Designing a minibinder against a Bacillus TNase-like protein

The target is a TNase-like domain-containing protein from Bacillus. Its site centres on a helix carrying both nonpolar and charged side chains, bordered by loops and a short stretch of strand.

Target sequence: MGRAGNEPSTWENKKQNANRIIKATILDHIDGDTFRVKLANGKVEVVRFLCIDTPEVHHPRLGLQPFGLEGVVFTAKYAPVGKEVELEIDVGERDKFKRLVAYVWVDGQLLNRMLVERGLARVAYIYQPNTKYVDYLEKTQKKAQKNEEKAEIKKYHSE

Starting binder, 83 residues: MRLLRIILILVENPGHPEADQLKAEAKEEVKKIRMSDLHRMIQVIADAFRDDPAAMKNLRDTVRLLKGASPSPEMDEIMKLVQ

Predicted starting complex, target first:
């Protein structure tokens, strides 16, 4: 989904550029926004979730980080080991560390969004041209932050 | 955290093809972890999976395994989290 306010041709270009979908099976979880998978061809890949950031589970100096453990446990609950997920590859396939970068779909739900909605991830690391869901994720974050303020509940993206 | 990754596998897929190897690794890793970190780890997992009776049984089985490998009053307290 493109950003609002762009020229109509820009929106139509983004809609016309169908993203590639890769089916993959979860092997294990590294943290809330990163896991390892096995592809249909047997290749093992590390996948980094596009456009979001979850906290590290354990910081060498600061210890266990707020919401880090909760983030990886949430991702593991909804994308458990052995589960087949769909990896939506935007324009650029890999980051500078050679990880697959993807929007992660589990049973028709966008896990990137679920993490942001629950306050376990913040929208971050937005790099052109990998921006299909940025507006959607930012709207999700704003709604979640507003609800947290009303309930006076701290979450990762309200820090 | 290797132990966290093993626990999540055992909770979600106790029939994992490498389950026996993972259990052996977990027994060694529990000897290296601070009990306060394990306490928080098990608490967060139990809270996330409390509506899933099968996952909770697997978590109890996993904590029982860890208790056998590293018995202590702290592990007894951790066992209470999964009752």
């Amino acid at each position: 989904m493109g950003r609002a306010g762009n020229e109509p041709s820009t929106w139509e270009n983004k809609k016309q550029n169908a993203n590639r979908i890769i089916k993959a099976t979860i092997l294990d979880h590294i943290d809330g926004d990163t896991f390892r998978v096995k592809l249909a061809n047997g290749k093992v890949e590390v996948v980094r979730f596009l456009c979001i950031d979850t906290p590290e589970v354990h910081h060498p100096r600061l210890g266990l980080q707020p919401f880090g453990l909760e983030g990886v446990v949430f991702t593991a609950k909804y994308a458990p080991v052995g589960k087949e997920v769909e990896l939506e590859i935007d324009v650029g396939e890999r980051d500078k560390f050679k990880r697959l970068v993807a929007y992660v779909w589990v049973d028709g739900q966008l896990l990137n969004r679920m993490l942001v909605e629950r306050g376990l991830a913040r929208v971050a690391y937005i790099y052109q041209p990998n921006t299909k869901y940025v507006d959607y994720l930012e709207k999700t974050q704003k709604k979640a932050q507003k609800n947290e303020e009303k309930a006076e509940i701290k979450k990762y993206h309200s820090e | 955290m290797r132990l966290l990754r093993i626990i999540l596998i055992l909770v979600e897929n106790p029939g994992h093809p490498e389950a026996d190897q993972l259990k052996a690794e977990a027994k060694e890793e529990v000897k290296k972890i601070r009990m306060s970190d394990l306490h928080r780890m098990i608490q967060v997992i139990a809270d996330a999976f409390r509506d899933d009776p099968a996952a909770m049984k697997n978590l109890r089985d996993t904590v029982r395994l860890l208790k056998g490998a590293s018995p202590s009053p702290e592990m007894d307290e951790i066992m209470k989290l999964v009752q």

Every structure and every change in binding described here is predicted by computation, not measured. Each step makes substitutions in the parent sequence, meaning the best binder so far, and is compared with it.

1. Problem: What do M41D, A48S and F49L do together in binder helix 3? Solution: Computed binding goes down sharply. Originally, M41 rests on target L69, while A48 and F49 meet target K77 through a backbone hydrogen bond and packing, respectively. The binder now sits differently, with D41 against target V73, L49 against target L69 and S48 scarcely in contact. A charge on nonpolar surface may be costly, but no substitution is isolated.

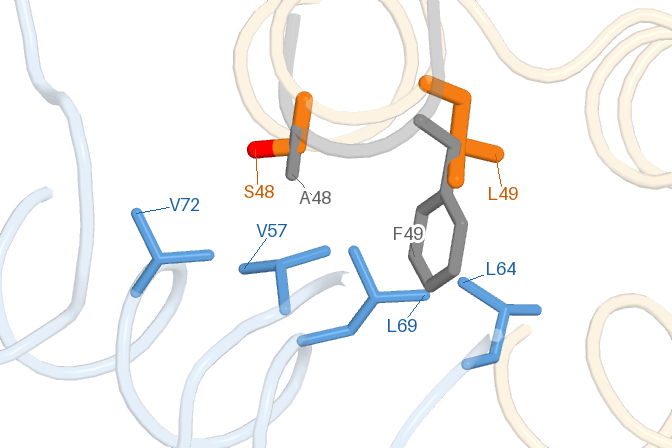
A48S and F49L near target V57, L64, L69 and V72, with the old binder overlaid on the new pose, old side chains gray, new ones orange and target residues blue. Throughout, dashed lines are the polar contacts of just the one model drawn; the text goes by what most predictions agree on, which may be fewer bonds.

2. Problem: How does I45W, also in helix 3, fare? Solution: It scores far below the parent sequence. I45 lies against target V73, whereas the tryptophan variant cannot be placed reliably. The large ring may simply lack room.

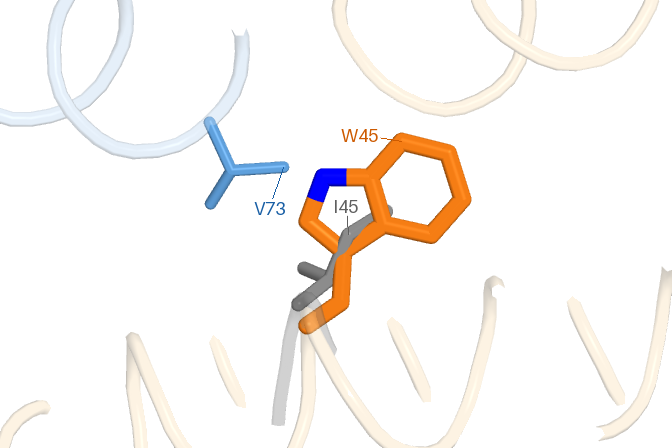
I45W beside target V73.

3. Problem: What follows from L8H and E12W in helix 1, plus N13H in the next loop? Solution: This variant is expected to be a much weaker binder. In the parent sequence, L8 touches target A76, E12 contacts target A76, P80 and the V81 backbone, and N13 grazes that valine. No dependable arrangement emerges afterwards, so the cause stays unresolved.

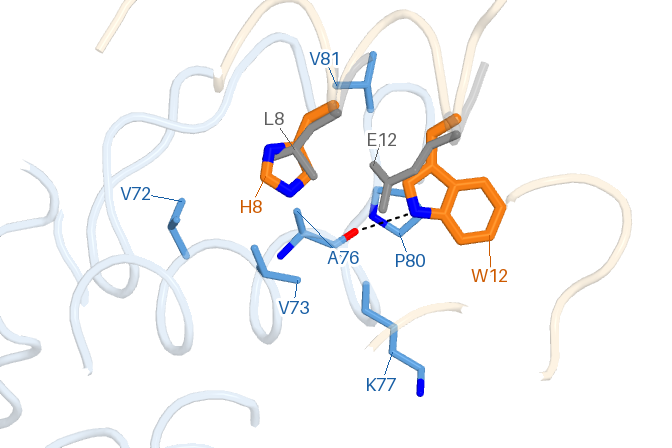
E12W and L8H near target A76, K77, P80 and V81.

4. Problem: What does F49Y, adding a hydroxyl in helix 3, change? Solution: Computed binding holds about level, and F49 stays. Either ring lies against target K77, suggesting that the hydroxyl adds little. Elsewhere, binder M1 gains contact with target L64, while binder E12 loses its contacts with target A76 and V81.

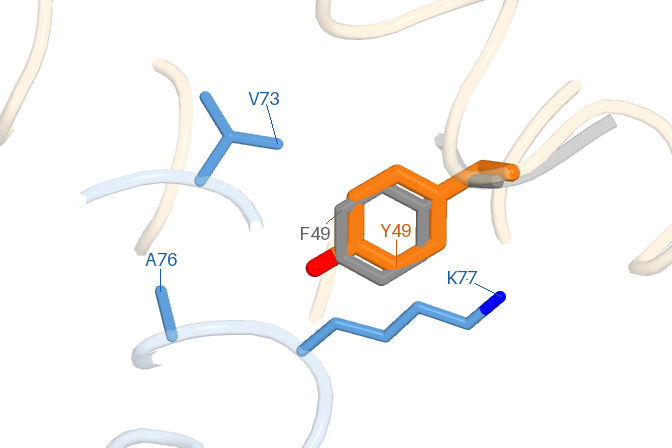
F49Y with target V73, A76 and K77.

5. Problem: What happens with R5K in helix 1 and R40P and A48P in helix 3? Solution: The modelled interface deteriorates greatly. K5 retains the salt bridge to target D28 but loses arginine's hydrogen bond to the target H29 backbone. P40 gives up packing on target L64 and a salt bridge to target E70, while P48 keeps the backbone bond to target K77. Two prolines plausibly distort the helix, although their effect cannot be separated from that of R5K.

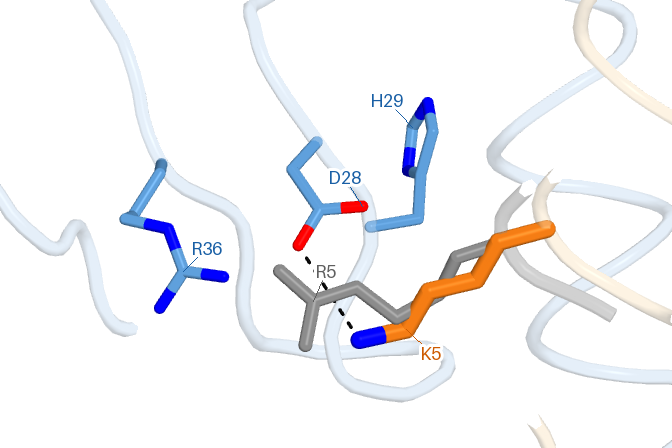
R5K near target D28, H29 and R36.

6. Problem: How do R5W, L8F and E12M in helix 1 compare? Solution: They score about even with the parent sequence and are not kept. W5 trades arginine's polar bonds for packing on target H29, V72 and A76. F8 reaches target K77 as well as A76, and M12 retains only target P80. New nonpolar contact may offset the lost bonds.

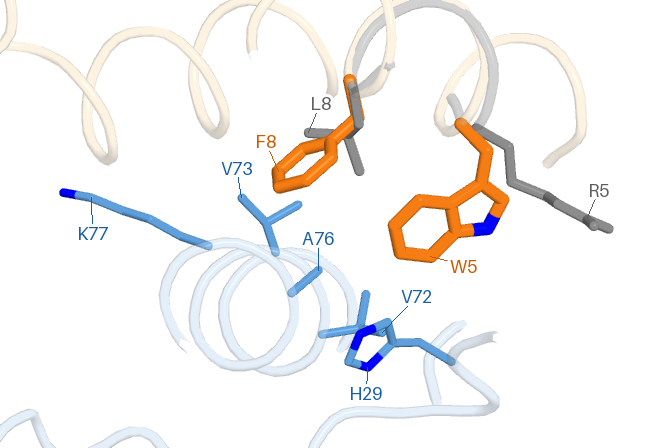
R5W and L8F near target H29, V72, A76 and K77, with the old binder overlaid on the new pose.

7. Problem: What is the effect of V44F in helix 3? Solution: Computed binding goes down. Valine touches target L69, E70 and V73, but phenylalanine misses V73. Binder I9 gains contact with target D28, yet binder R40 loses its salt bridge and binder R5 its hydrogen bond to the target backbone. The bulky ring may nudge both helices out of place.

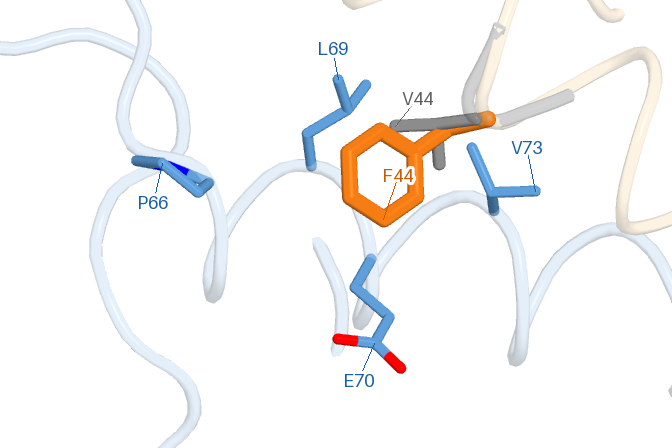
V44F among target P66, L69, E70 and V73.

8. Problem: Where does R40M in helix 3 leave the design? Solution: The modelled interface improves, and this becomes the parent sequence. Methionine forfeits the salt bridge to target E70 but keeps target L64 and adds target P66 and L69. A flexible nonpolar chain seems to suit this patch, even though binder E12 loses its contacts with target A76 and V81.

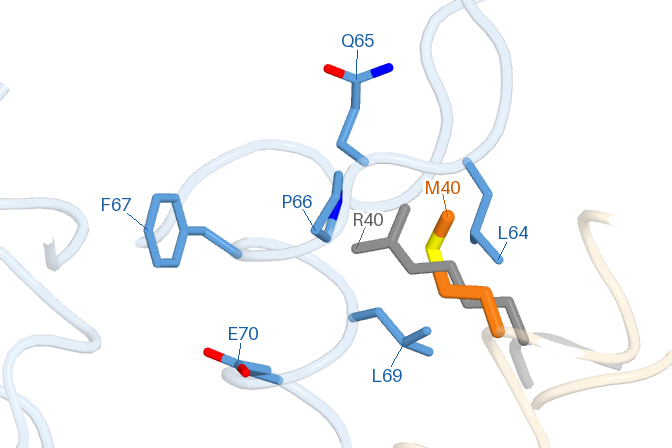
R40M with target L64, P66, L69 and E70.

9. Problem: What does D37M, one helical turn earlier, do? Solution: It scores below the parent sequence. Both side chains lean on target L64, so the contacts do not explain the drop.

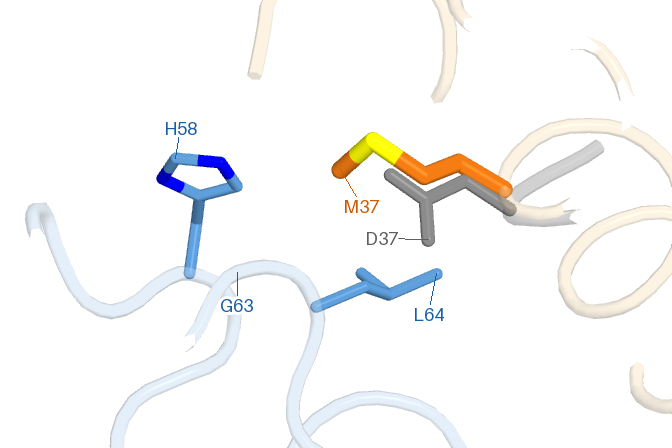
D37M near target H58, G63 and L64.

10. Problem: What comes of R34S in a loop, with V44M and A48E in helix 3? Solution: A weaker binder is expected. S34 loses arginine's faint contact with the target loop around L64, and M44 exchanges target V73 for P66. E48 keeps the backbone bond, packs against target V73, F74 and K77, and forms salt bridges with target K77 and R118. These attractive contacts may be outweighed by the other substitutions.

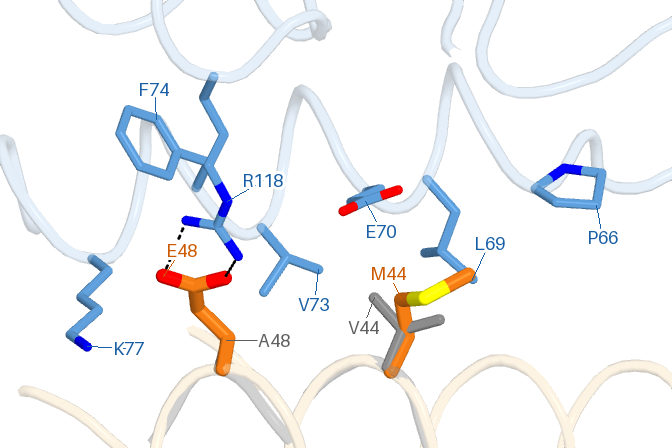
A48E and V44M with target P66, V73, F74, K77 and R118.

11. Problem: How does V44I in helix 3 fare? Solution: Computed binding is essentially unchanged, so valine stays. Isoleucine keeps target L69, E70 and V73 and adds P66. Unlike phenylalanine and methionine, it preserves valine's branched shape and the V73 contact, which may explain why it is tolerated.

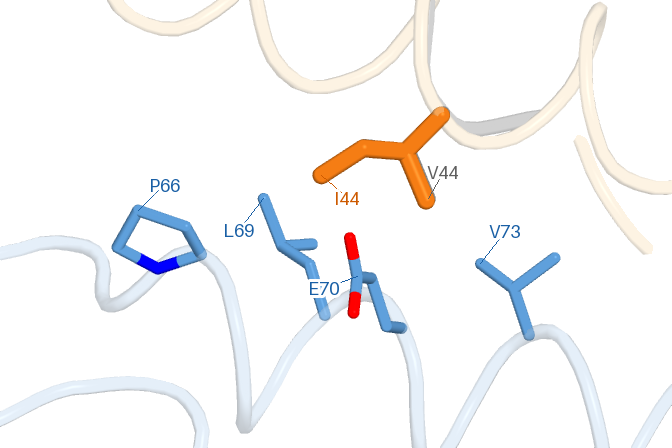
V44I among target P66, L69, E70 and V73.

12. Problem: What happens when M40Y puts a ring in helix 3? Solution: The modelled interface deteriorates. Tyrosine retains target L64 and L69 and hydrogen-bonds to target E70, but loses target P66. As in step 8, fitting the nonpolar patch appears to matter more here than bonding to the glutamate.

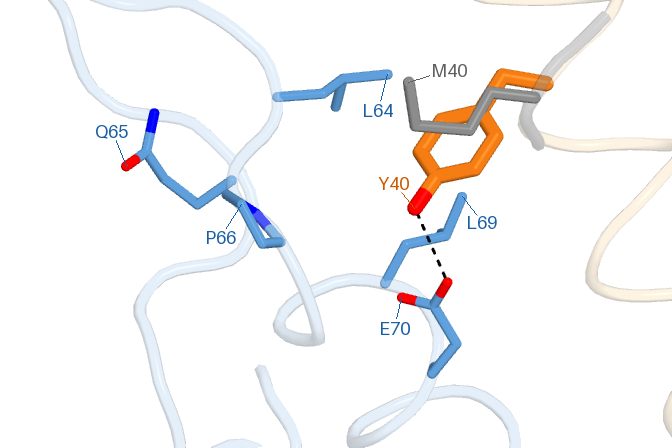
M40Y near target L64, P66, L69 and E70.

13. Problem: What do L4Y and R5P in helix 1 do alongside D37V in helix 3? Solution: Computed binding goes down steeply. L4 touches target L69, and Y4 adds target V57, V72 and a hydrogen bond to the I30 backbone. V37 still meets target L64. However, P5 loses the salt bridge to target D28, and binder M40 slips off target L69. Proline is a plausible cause, though it is not tested alone.

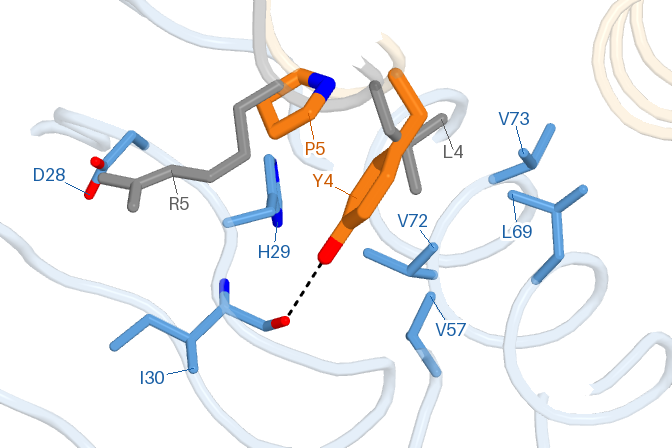
L4Y and R5P near target D28, H29, I30, V57, L69 and V72.

14. Problem: What results from M40R, M41I and A48E in helix 3? Solution: The variant is expected to be a stronger binder and becomes the parent sequence. R40 keeps only target L64, and I41 keeps target L69 while losing L64. E48 supplements alanine's backbone bond with packing on target V73 and K77 and salt bridges to target K77 and R118. Pairing an acid with these basic residues plausibly helps, but A48E also appears in step 10, and no variant isolates it.

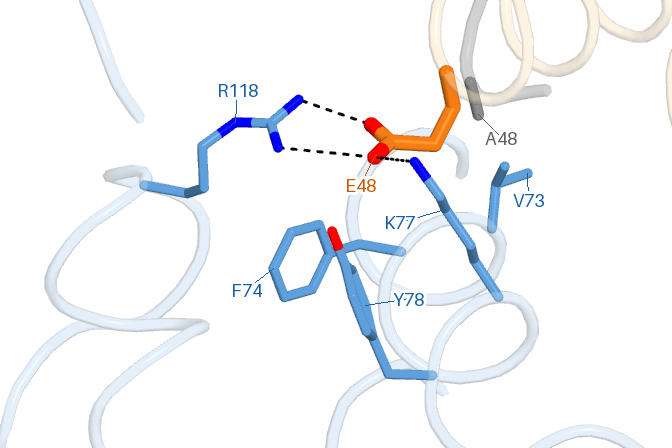
A48E with target V73, F74, K77, Y78 and R118.

15. Problem: What does D61N, removing a charge in helix 4, change? Solution: It scores level with the parent sequence and is not kept. Neither side chain makes lasting contact with the target, which fits the result.

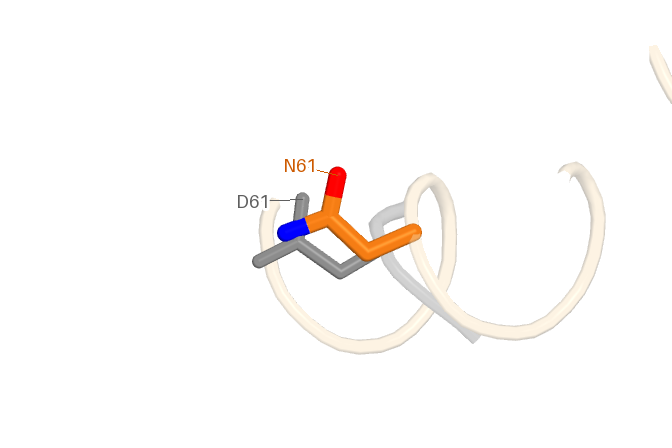
D61N, with no target residue near enough to draw.

The best design comes from step 14 and scores far above the start, with a confidently predicted interface. Because binder position 40 returns to arginine, it differs from the start only by M41I and A48E.

Final binder: MRLLRIILILVENPGHPEADQLKAEAKEEVKKIRMSDLHRIIQVIADEFRDDPAAMKNLRDTVRLLKGASPSPEMDEIMKLVQ

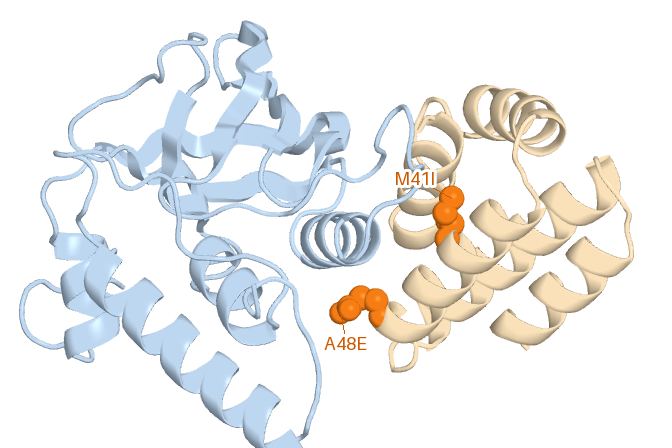
The final complex, with the target pale blue, the binder pale orange and the M41I and A48E side chains as orange spheres.

The predictions favor a binder whose helix 3 lays compact nonpolar side chains over target L69 and V73: isoleucine at 41 and 45, and valine or isoleucine at 44. Together with I41, they favor glutamate at 48, facing target K77 and R118. Phenylalanine and tyrosine serve about equally at 49 against the same lysine. Binder D37 and position 40 cover target L64. Methionine at 40 scores above arginine and tyrosine in single substitutions, but is untested alongside I41 and E48.

In helix 1, binder L4 and L8 supply nonpolar packing, R5 pairs with target D28, and E12 rests on target P80, although a more hydrophobic set at 5, 8 and 12 scores similarly. The predictions disfavor large rings at 44 and 45 and methionine at 37. With less certainty, because the evidence comes from combined substitutions, they also disfavor aspartate at 41 and prolines in either contacting helix.